# Substitutions in an antibody Fv against a Streptomyces protein

The target is a beta-galactosidase C-terminal domain-containing protein from Streptomyces, possibly just one domain of it: MDRIRDEAGVRPVLARPPDGIEAVRRSGTEADHLFLIDHSGAGAEIPAHGVELLTGQSVHGSVSVPAGGVAVVREAR

The starting Fv, with heavy (HC) and light (LC) chains each numbered sequentially: VH: QVQLLESGGKLVKPGGSLRLSCAASGFTFSKKMMIWIRQAPGKGLEWISYISDDGDNTIYADSLMGRFTISRDNAKNSLYLQMNSLRTEDTAVYYCARRGFERPPGDTAGKLTVHWGQGTLVTVSS VL: DIVMTQSPLSLPVTPGEPASISCRSSQSDLPDILFLLLEWYLQKPGQSPQLLIYLMSSLASGVPDRFSGSGSGTDFTLKISRVEAEDAGVYYCMQLLDLRMTFGGGTKVEIK

Backbone model:
């Protein structure tokens, strides 16, 4: 199933983190929170919308995960 | 190389107003959120306010009861705190601060850094 | 409405000995991951505060590994394995909740 969707270009863009990125989402009554860890050492741009809580970065479509670091996003609904 | 310099602290009477400034250099100011934090003499740290990088979002500590306004001028690399209806309990050193990720030379990972200014003293007294 | 309670308020320590500082949050109804947004700051005499630990246990740049942070639920601990003279100052915990910063009341570490 996932292979067929990938080949047809239907794969959800936000459903699968890049290799080397650990992603944990917690759903809450008021907000969802996305915790992102870069194990690759290269950093990443990850699809997201909301605010990054460690730095206060406004997140409009993507969040920067620092190389070897962490980002925590309060997601906009 | 990040530098933050607060100014404008002085003696004011209760009920008065005062505007503090924070001059920023050594980073792209318009891409960073900014914070005000204060410390009464001999007391602990108290967060005051946050402003987003573009200035469109602000948050205040509830204890301020709407008396303070945070603002920024990104063209001048400057952060401001307008303080109105000052009370003696507002007497404190006021710090501006910047939070961000950096990868210092020799480190393998990006790390959170928090840069603080040296502070400016506001004294509210008759 | 969050209150961060630190203990002890004052901690005299002999150089070379361990030290431990506790911090407790009054906010208990958060998703578990949000309790990781805990930081420790040191304010040395006459200086601005400096970040020591973020994300409960991550060391900030330039902070020696004799410092460590841990926590479970609303209870958090900063440990110094072997205190040095330069460690004197006031230590603050801080819980970050949706960009709001709530500091503890501070723990003064004094070198005997």
């Amino acid at each position: 199933m996932d292979r067929i969707r990938d080949e047809a270009g239907v794969r959800p863009v936000l459903a699968r983190p890049p290799d080397g990125i650990e992603a944990v989402r917690r759903s809450g009554t008021e907000a969802d929170h996305l915790f992102l860890i870069d194990h690759s050492g290269a950093g990443a741009e990850i699809p997201a919308h909301g605010v990054e809580l460690l730095t206060g970065q406004s997140v409009h479509g993507s969040v920067s995960v620092p190389a070897g670091g962490v980002a925590v996003v309060r997601e906009a609904r | 190389q990040v530098q933050l310099l607060e100014s404008g602290g002085k003696l004011v009477k209760p009920g008065g107003s005062l505007r503090l400034s924070c001059a920023a250099s050594g980073f792209t100011f318009s891409k960073k959120m900014m914070i005000w934090i204060r410390q009464a003499p001999g007391k602990g740290l108290e967060w005051i306010s946050y402003i987003s990088d573009d200035g469109d979002n602000t948050i205040y500590a509830d204890s301020l009861m709407g008396r303070f306004t945070i603002s920024r001028d990104n063209a001048k690399n400057s952060l401001y705190l307008q303080m109105n209806s000052l009370r003696t309990e507002d007497t404190a050193v006021y710090y501006c601060a910047r939070r961000g990720f950096e990868r210092p030379p020799g480190d393998t990972a990006g790390k959170l850094t928090v840069h603080w200014g040296q502070g400016t003293l506001v004294t509210v007294s008759s | 409405d969050i209150v961060m309670t630190q203990s002890p308020l004052s901690l005299p320590v002999t150089p070379g000995e361990p030290a431990s500082i506790s911090c407790r949050s009054s906010q208990s109804d958060l998703p578990d991951i949000l309790f990781l947004l805990l930081e420790w700051y040191l304010q040395k005499p006459g200086q601005s505060p400096q970040l020591l630990i973020y994300l409960m246990s991550s060391l900030a740049s330039g902070v020696p590994d004799r410092f460590s942070g841990s926590g479970s639920g609303t209870d958090f601990t900063l440990k110094i394995s072997r205190v040095e003279a330069e460690d004197a100052g006031v230590y603050y915990c801080m819980q970050l909740l949706d960009l709001r910063m709530t500091f503890g009341g501070g723990t003064k570490v004094e070198i005997k």

All structures and changes in binding here are computed predictions, not measurements.

## Step 1: HC serine 52 to threonine

HC Ser52, in CDR-H2, only grazes target Ser58. With threonine, the design ranks worse, and the starting Fv remains the template. The new residue packs on target Val51, but HC Tyr50 loses its hydrogen bond to target Gly56, and LC Asp98 its salt bridge to target Arg74. These losses probably outweigh the added contacts.

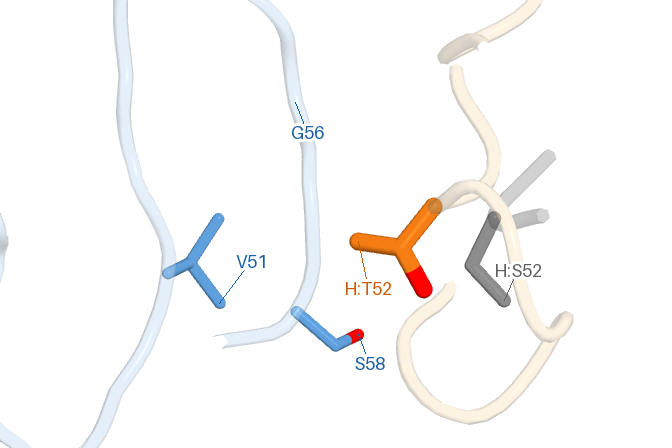
HC serine 52 to threonine near target Val51, Gly56 and Ser58, with the old side chain gray, the new one orange and target residues blue. Only one of the repeated predictions is pictured each time, with dashes for its possible hydrogen bonds; the discussion ignores those that don't recur across predictions.

## Step 2: HC glycine 100 to histidine

HC Gly100, in CDR-H3, makes faint contact with target Thr55. Predicted affinity falls sharply, and the substitution is dropped. The complex cannot be modelled with confidence. The loop may lack room for a ring, or may need a backbone shape that glycine allows.

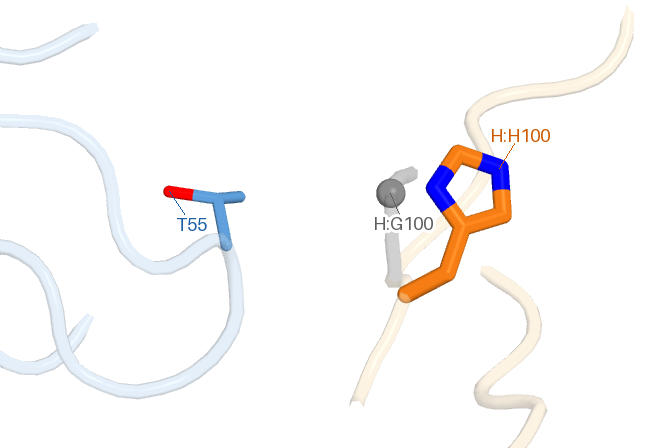
HC glycine 100 to histidine near target Thr55.

## Step 3: LC aspartate 98 to tryptophan

LC Asp98, in CDR-L3, packs against target Arg74 and forms a salt bridge with it. The variant ranks far lower and is discarded. No reliable binding pose emerges. Loss of the charge pair is a likely cause, although the indole's bulk could also contribute.

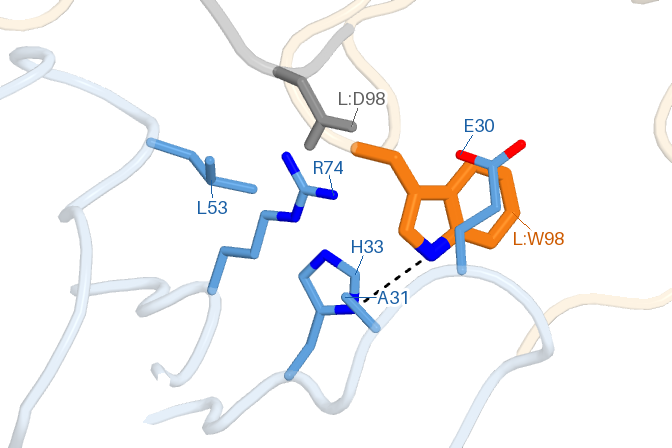
LC aspartate 98 to tryptophan near target His33, Leu53 and Arg74.

## Step 4: HC phenylalanine 101 to tryptophan

HC Phe101, in CDR-H3, rests on target Leu54, Thr55 and Pro66. This design is predicted to bind better and becomes the template. Tryptophan keeps those contacts, reaches target Gly69 and Val70, and hydrogen-bonds to the Val70 backbone. Its broader ring and NH donor, which phenylalanine lacks, apparently more than offset some lost CDR-L1 packing.

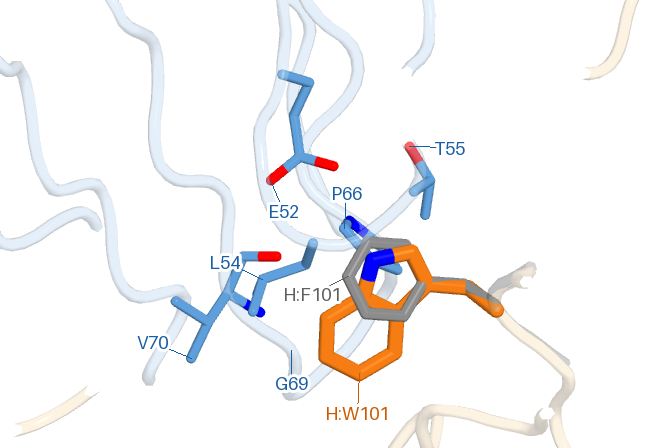
HC phenylalanine 101 to tryptophan near target Leu54, Thr55, Pro66, Gly69 and Val70.

## Step 5: LC leucine 55 to phenylalanine

LC Leu55, in CDR-L2, sits against target Leu54 and Val70. The result ranks much worse, so leucine stays. Phenylalanine touches the same pair, but HC Ala109 and Gly110 lose their hold on target Gly68 and Ala67. The larger, rigid ring may push the neighboring CDR-H3 out of place.

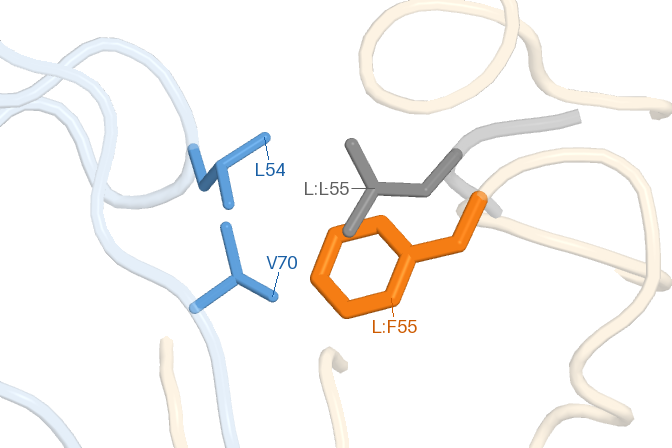
LC leucine 55 to phenylalanine near target Leu54 and Val70.

## Step 6: LC leucine 36 to isoleucine

In the template, LC Leu36 of CDR-L1 has no consistent contact with the target. The ranking hardly moves, and leucine is kept. Isoleucine touches target Ile4, while HC Lys31 loses a backbone hydrogen bond to target Gln57. The two changes may cancel, or neither may matter much.

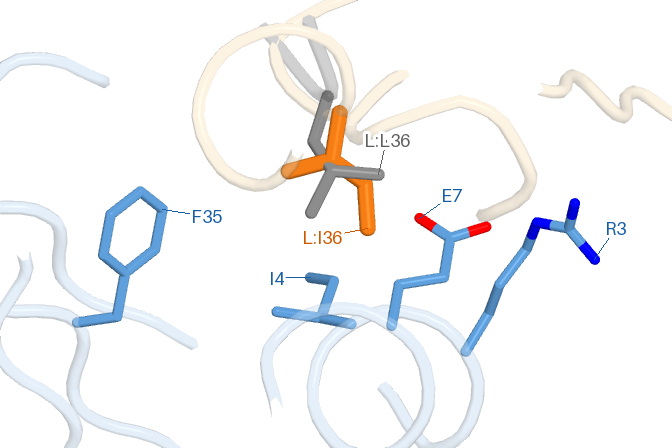
LC leucine 36 to isoleucine near target Ile4 and Phe35.

## Step 7: LC leucine 99 to isoleucine

LC Leu99, in CDR-L3, lies on target Val51 and Leu53. Predicted affinity is about the same, and the template stands. Isoleucine retains only Val51, but LC Leu96 picks up target Leu53, which plausibly keeps this hydrophobic patch covered.

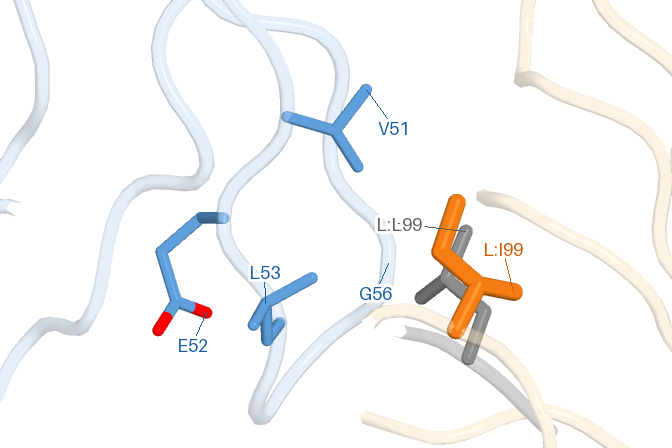
LC leucine 99 to isoleucine near target Val51 and Leu53.

## Step 8: LC isoleucine 33 to valine

LC Ile33, in CDR-L1, packs on target Arg26 and Phe35. The variant ranks level with the template and is not adopted. Valine, one carbon shorter, holds Phe35 alone, suggesting that packing on Arg26 adds little.

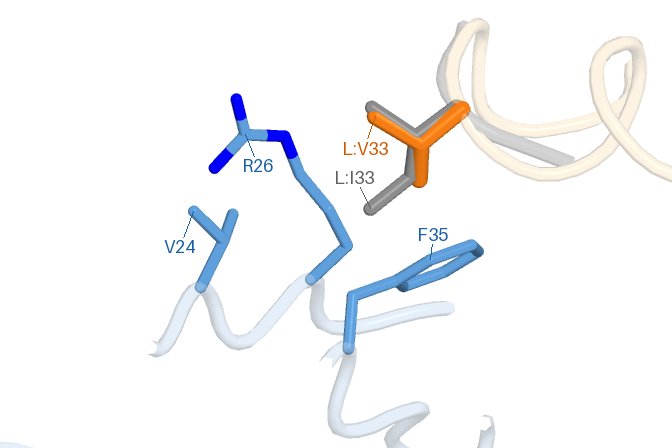
LC isoleucine 33 to valine near target Val24, Arg26 and Phe35.

## Step 9: HC leucine 112 to serine

HC Leu112, in CDR-H3, presses against target Leu54. With serine the design is predicted to bind much worse, and it is set aside. Serine hydrogen-bonds to the Leu54 backbone, but the pose shifts, and HC Lys31, Tyr50 and Arg99 lose their hydrogen bonds to the same target loop. The leucine-to-leucine contact seems to seat that loop in a way a small polar group cannot.

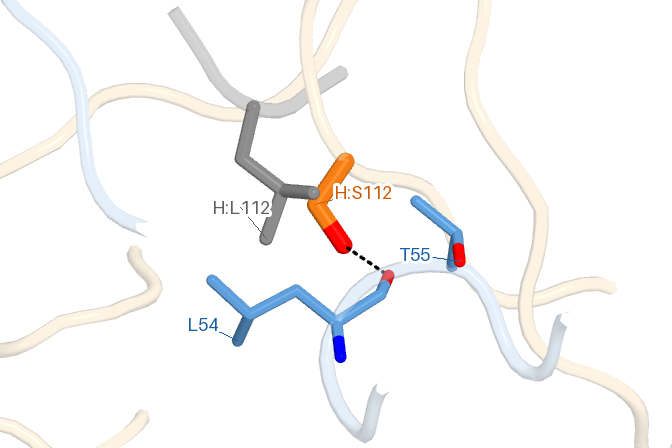
HC leucine 112 to serine near target Leu54 and Thr55.

## Step 10: HC methionine 33 to alanine

HC Met33, in CDR-H1, packs on target Thr55 and Gly56, and its backbone hydrogen-bonds to target Gln57. Predicted affinity rises, and alanine enters the template. It preserves the Gly56 contact and the hydrogen bond, while HC Arg99 takes over the packing on Thr55. Removing a long, flexible side chain may let the target loop settle more comfortably.

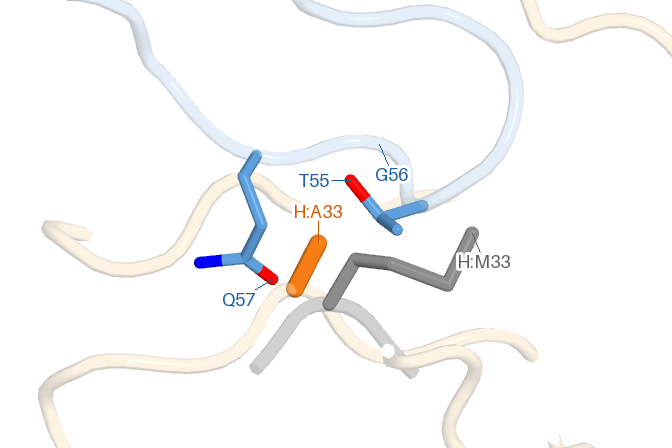
HC methionine 33 to alanine near target Thr55, Gly56 and Gln57.

## Step 11: HC glycine 110 to tyrosine

HC Gly110, in CDR-H3, now only brushes target Ala67. The tyrosine variant ranks higher and is carried forward. It packs on target Pro66 and Ala67 and forms a backbone-to-backbone hydrogen bond with Ala67, while HC Trp101 trades target Leu54 and Thr55 for Gly69. Aromatic rings pack well against proline, and this one probably covers surface that glycine leaves bare.

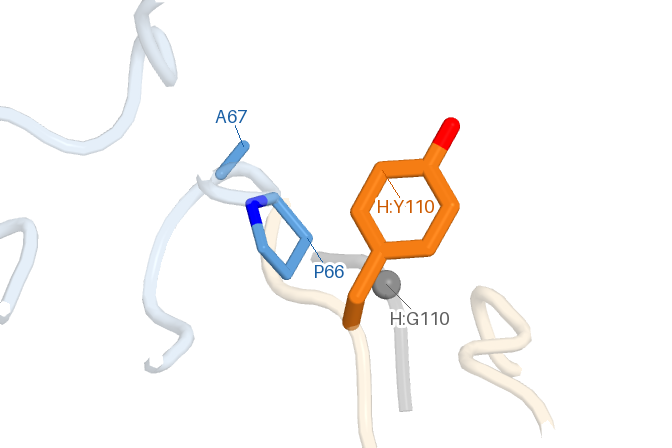
HC glycine 110 to tyrosine near target Pro66 and Ala67.

## Step 12: LC isoleucine 33 to valine

In the current template, LC Ile33 spans target Val24, Arg26 and Phe35. Shortening it again leaves predicted affinity essentially unchanged, and isoleucine remains. Valine gives up Val24 but keeps the other two. Phe35 is retained in both valine variants and may be the partner that matters.

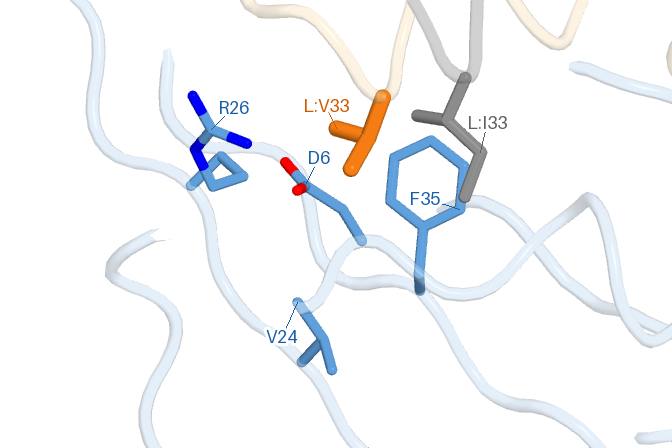
LC isoleucine 33 to valine near target Val24, Arg26 and Phe35.

## Step 13: HC leucine 112 to arginine

HC Leu112 still packs on target Leu54. Arginine ranks far worse and is rejected. It both packs on Leu54 and hydrogen-bonds to its backbone, yet LC Ile33 loses target Val24 and Arg26, and LC Leu34 loses target His33. Contact alone is apparently insufficient, and fitting in a long, charged side chain may disturb the wider interface.

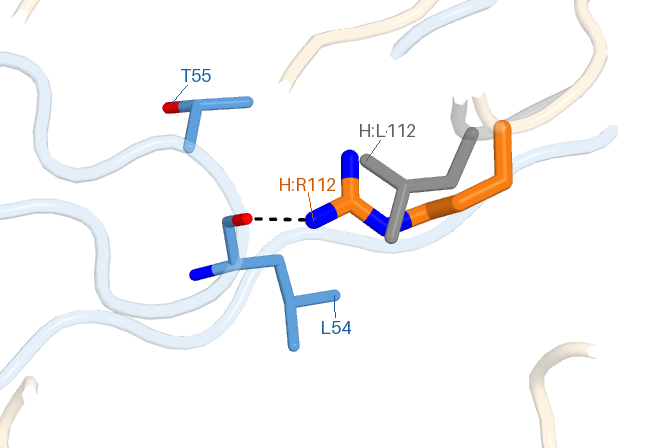
HC leucine 112 to arginine near target Leu54 and Thr55.

## Step 14: HC leucine 112 to isoleucine

Here an isomer replaces the HC leucine that faces target Leu54. The two designs rank about equally, so the template is unchanged. Isoleucine maintains the packing, and HC Trp101 regains its hydrogen bond to the target Val70 backbone. Size and hydrophobicity seem to count for more than exact branching.

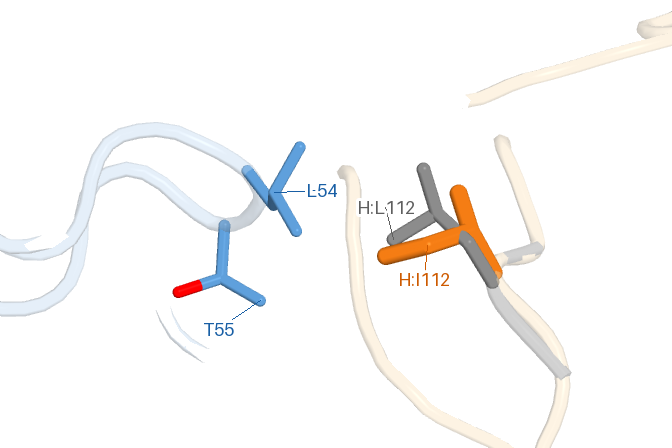
HC leucine 112 to isoleucine near target Leu54 and Thr55.

## Step 15: HC tyrosine 50 to tryptophan

HC Tyr50, in CDR-H2, lies on target Gly56 and hydrogen-bonds to its backbone. The substitution makes little difference to the ranking and is not kept. Tryptophan preserves the packing without the hydrogen bond, and HC Asp53 loses its bond to target Ser58. An aromatic face over the glycine may be the main requirement.

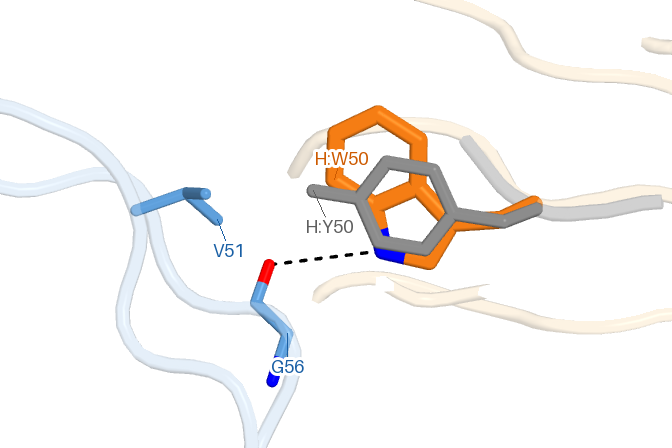
HC tyrosine 50 to tryptophan near target Val51 and Gly56.

## Step 16: LC leucine 55 to phenylalanine

LC Leu55 still contacts target Leu54 and Val70, now in a template with HC Ala33 and Tyr110. Predicted affinity falls steeply, and leucine is retained. The ring keeps both contacts, but HC Trp101 loses target Gly69 and Val70, and HC Tyr110 loses its hydrogen bond to target Ala67. As in step 5, crowding of CDR-H3 is the likely explanation.

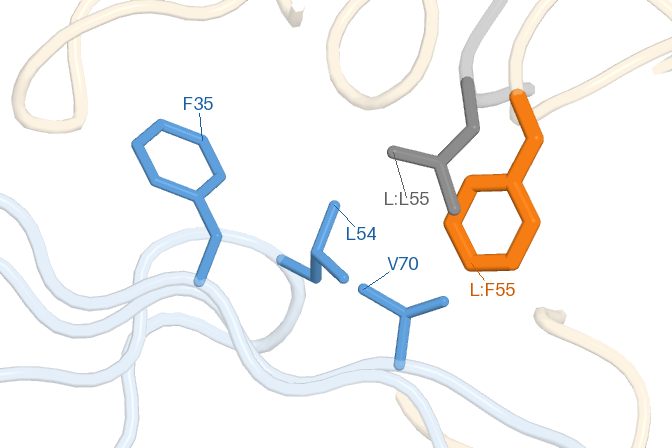
LC leucine 55 to phenylalanine near target Phe35, Leu54 and Val70.

## Step 17: HC leucine 112 to aspartate

This substitution puts a carboxylate where HC Leu112 meets target Leu54. The design ranks much lower and is abandoned. Aspartate makes no lasting target contact, HC Trp101 moves from target Gly69 and Val70 to Leu54, and HC Tyr110 loses its bond to target Ala67. Together with serine, arginine and isoleucine, this points to a site that needs a nonpolar side chain.

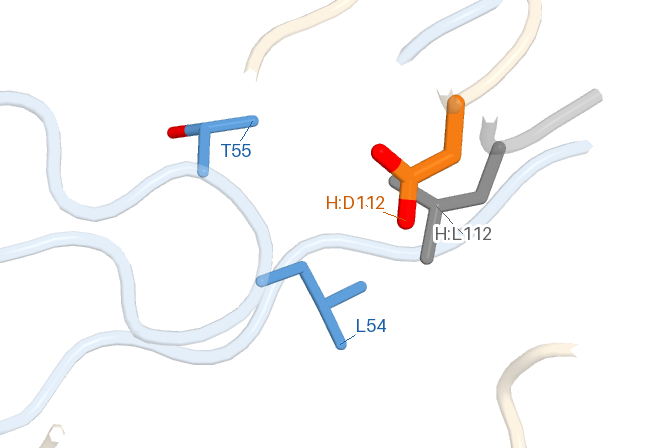
HC leucine 112 to aspartate near target Leu54 and Thr55.

## Step 18: HC lysine 32 to tyrosine

HC Lys32, in CDR-H1, has only glancing contact with target Gln57. The variant is predicted to bind about as well as the template, which is kept. Tyrosine is equally detached, so this side chain probably contributes little.

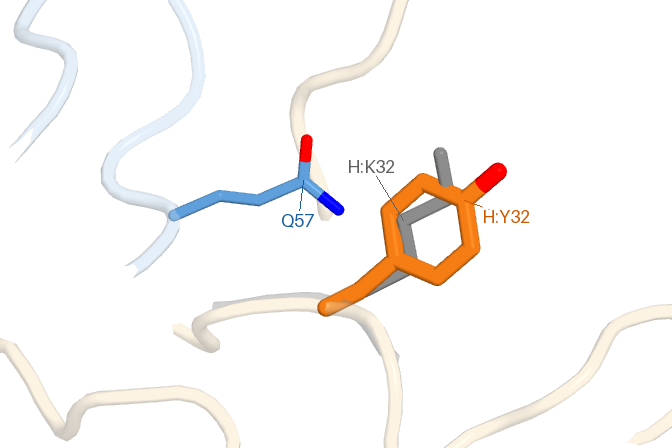
HC lysine 32 to tyrosine near target Gln57.

## The final design and what the target favors

The best design carries three HC substitutions: phenylalanine 101 to tryptophan, methionine 33 to alanine and glycine 110 to tyrosine. It ranks far better than the starting Fv, and its interface is modelled with confidence.

Its sequence is: VH: QVQLLESGGKLVKPGGSLRLSCAASGFTFSKKAMIWIRQAPGKGLEWISYISDDGDNTIYADSLMGRFTISRDNAKNSLYLQMNSLRTEDTAVYYCARRGWERPPGDTAYKLTVHWGQGTLVTVSS VL: DIVMTQSPLSLPVTPGEPASISCRSSQSDLPDILFLLLEWYLQKPGQSPQLLIYLMSSLASGVPDRFSGSGSGTDFTLKISRVEAEDAGVYYCMQLLDLRMTFGGGTKVEIK

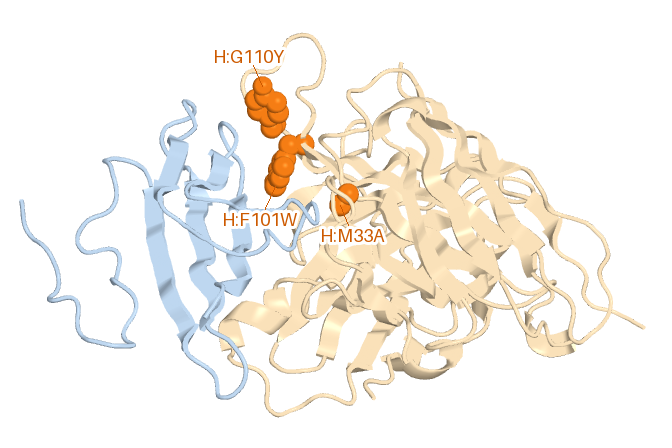
The whole final complex, with the target pale blue, the binder pale orange and side chains that differ from the start as orange spheres.

The predictions favor large aromatics at HC 101 and 110, covering the target from Pro66 to Val70. Target Leu54 is best met by medium-sized aliphatic side chains: leucine or isoleucine at HC 112, and leucine at LC 55. Around target Gly56, they favor a small residue at HC 33 and accept tyrosine or tryptophan at HC 50, with HC Arg99 hydrogen-bonding to the nearby target Leu54 backbone.

LC Asp98 supplies the charge partner for target Arg74 and appears worth preserving. The aliphatic residues at LC 33 and 99, facing target Phe35 and Val51 respectively, tolerate conservative changes.

The predictions argue against polar or charged residues at HC 112, phenylalanine at LC 55, histidine at HC 100, tryptophan at LC 98 and, less strongly, threonine at HC 52. They favor added bulk where it covers bare target surface while leaving CDR-H3 seated.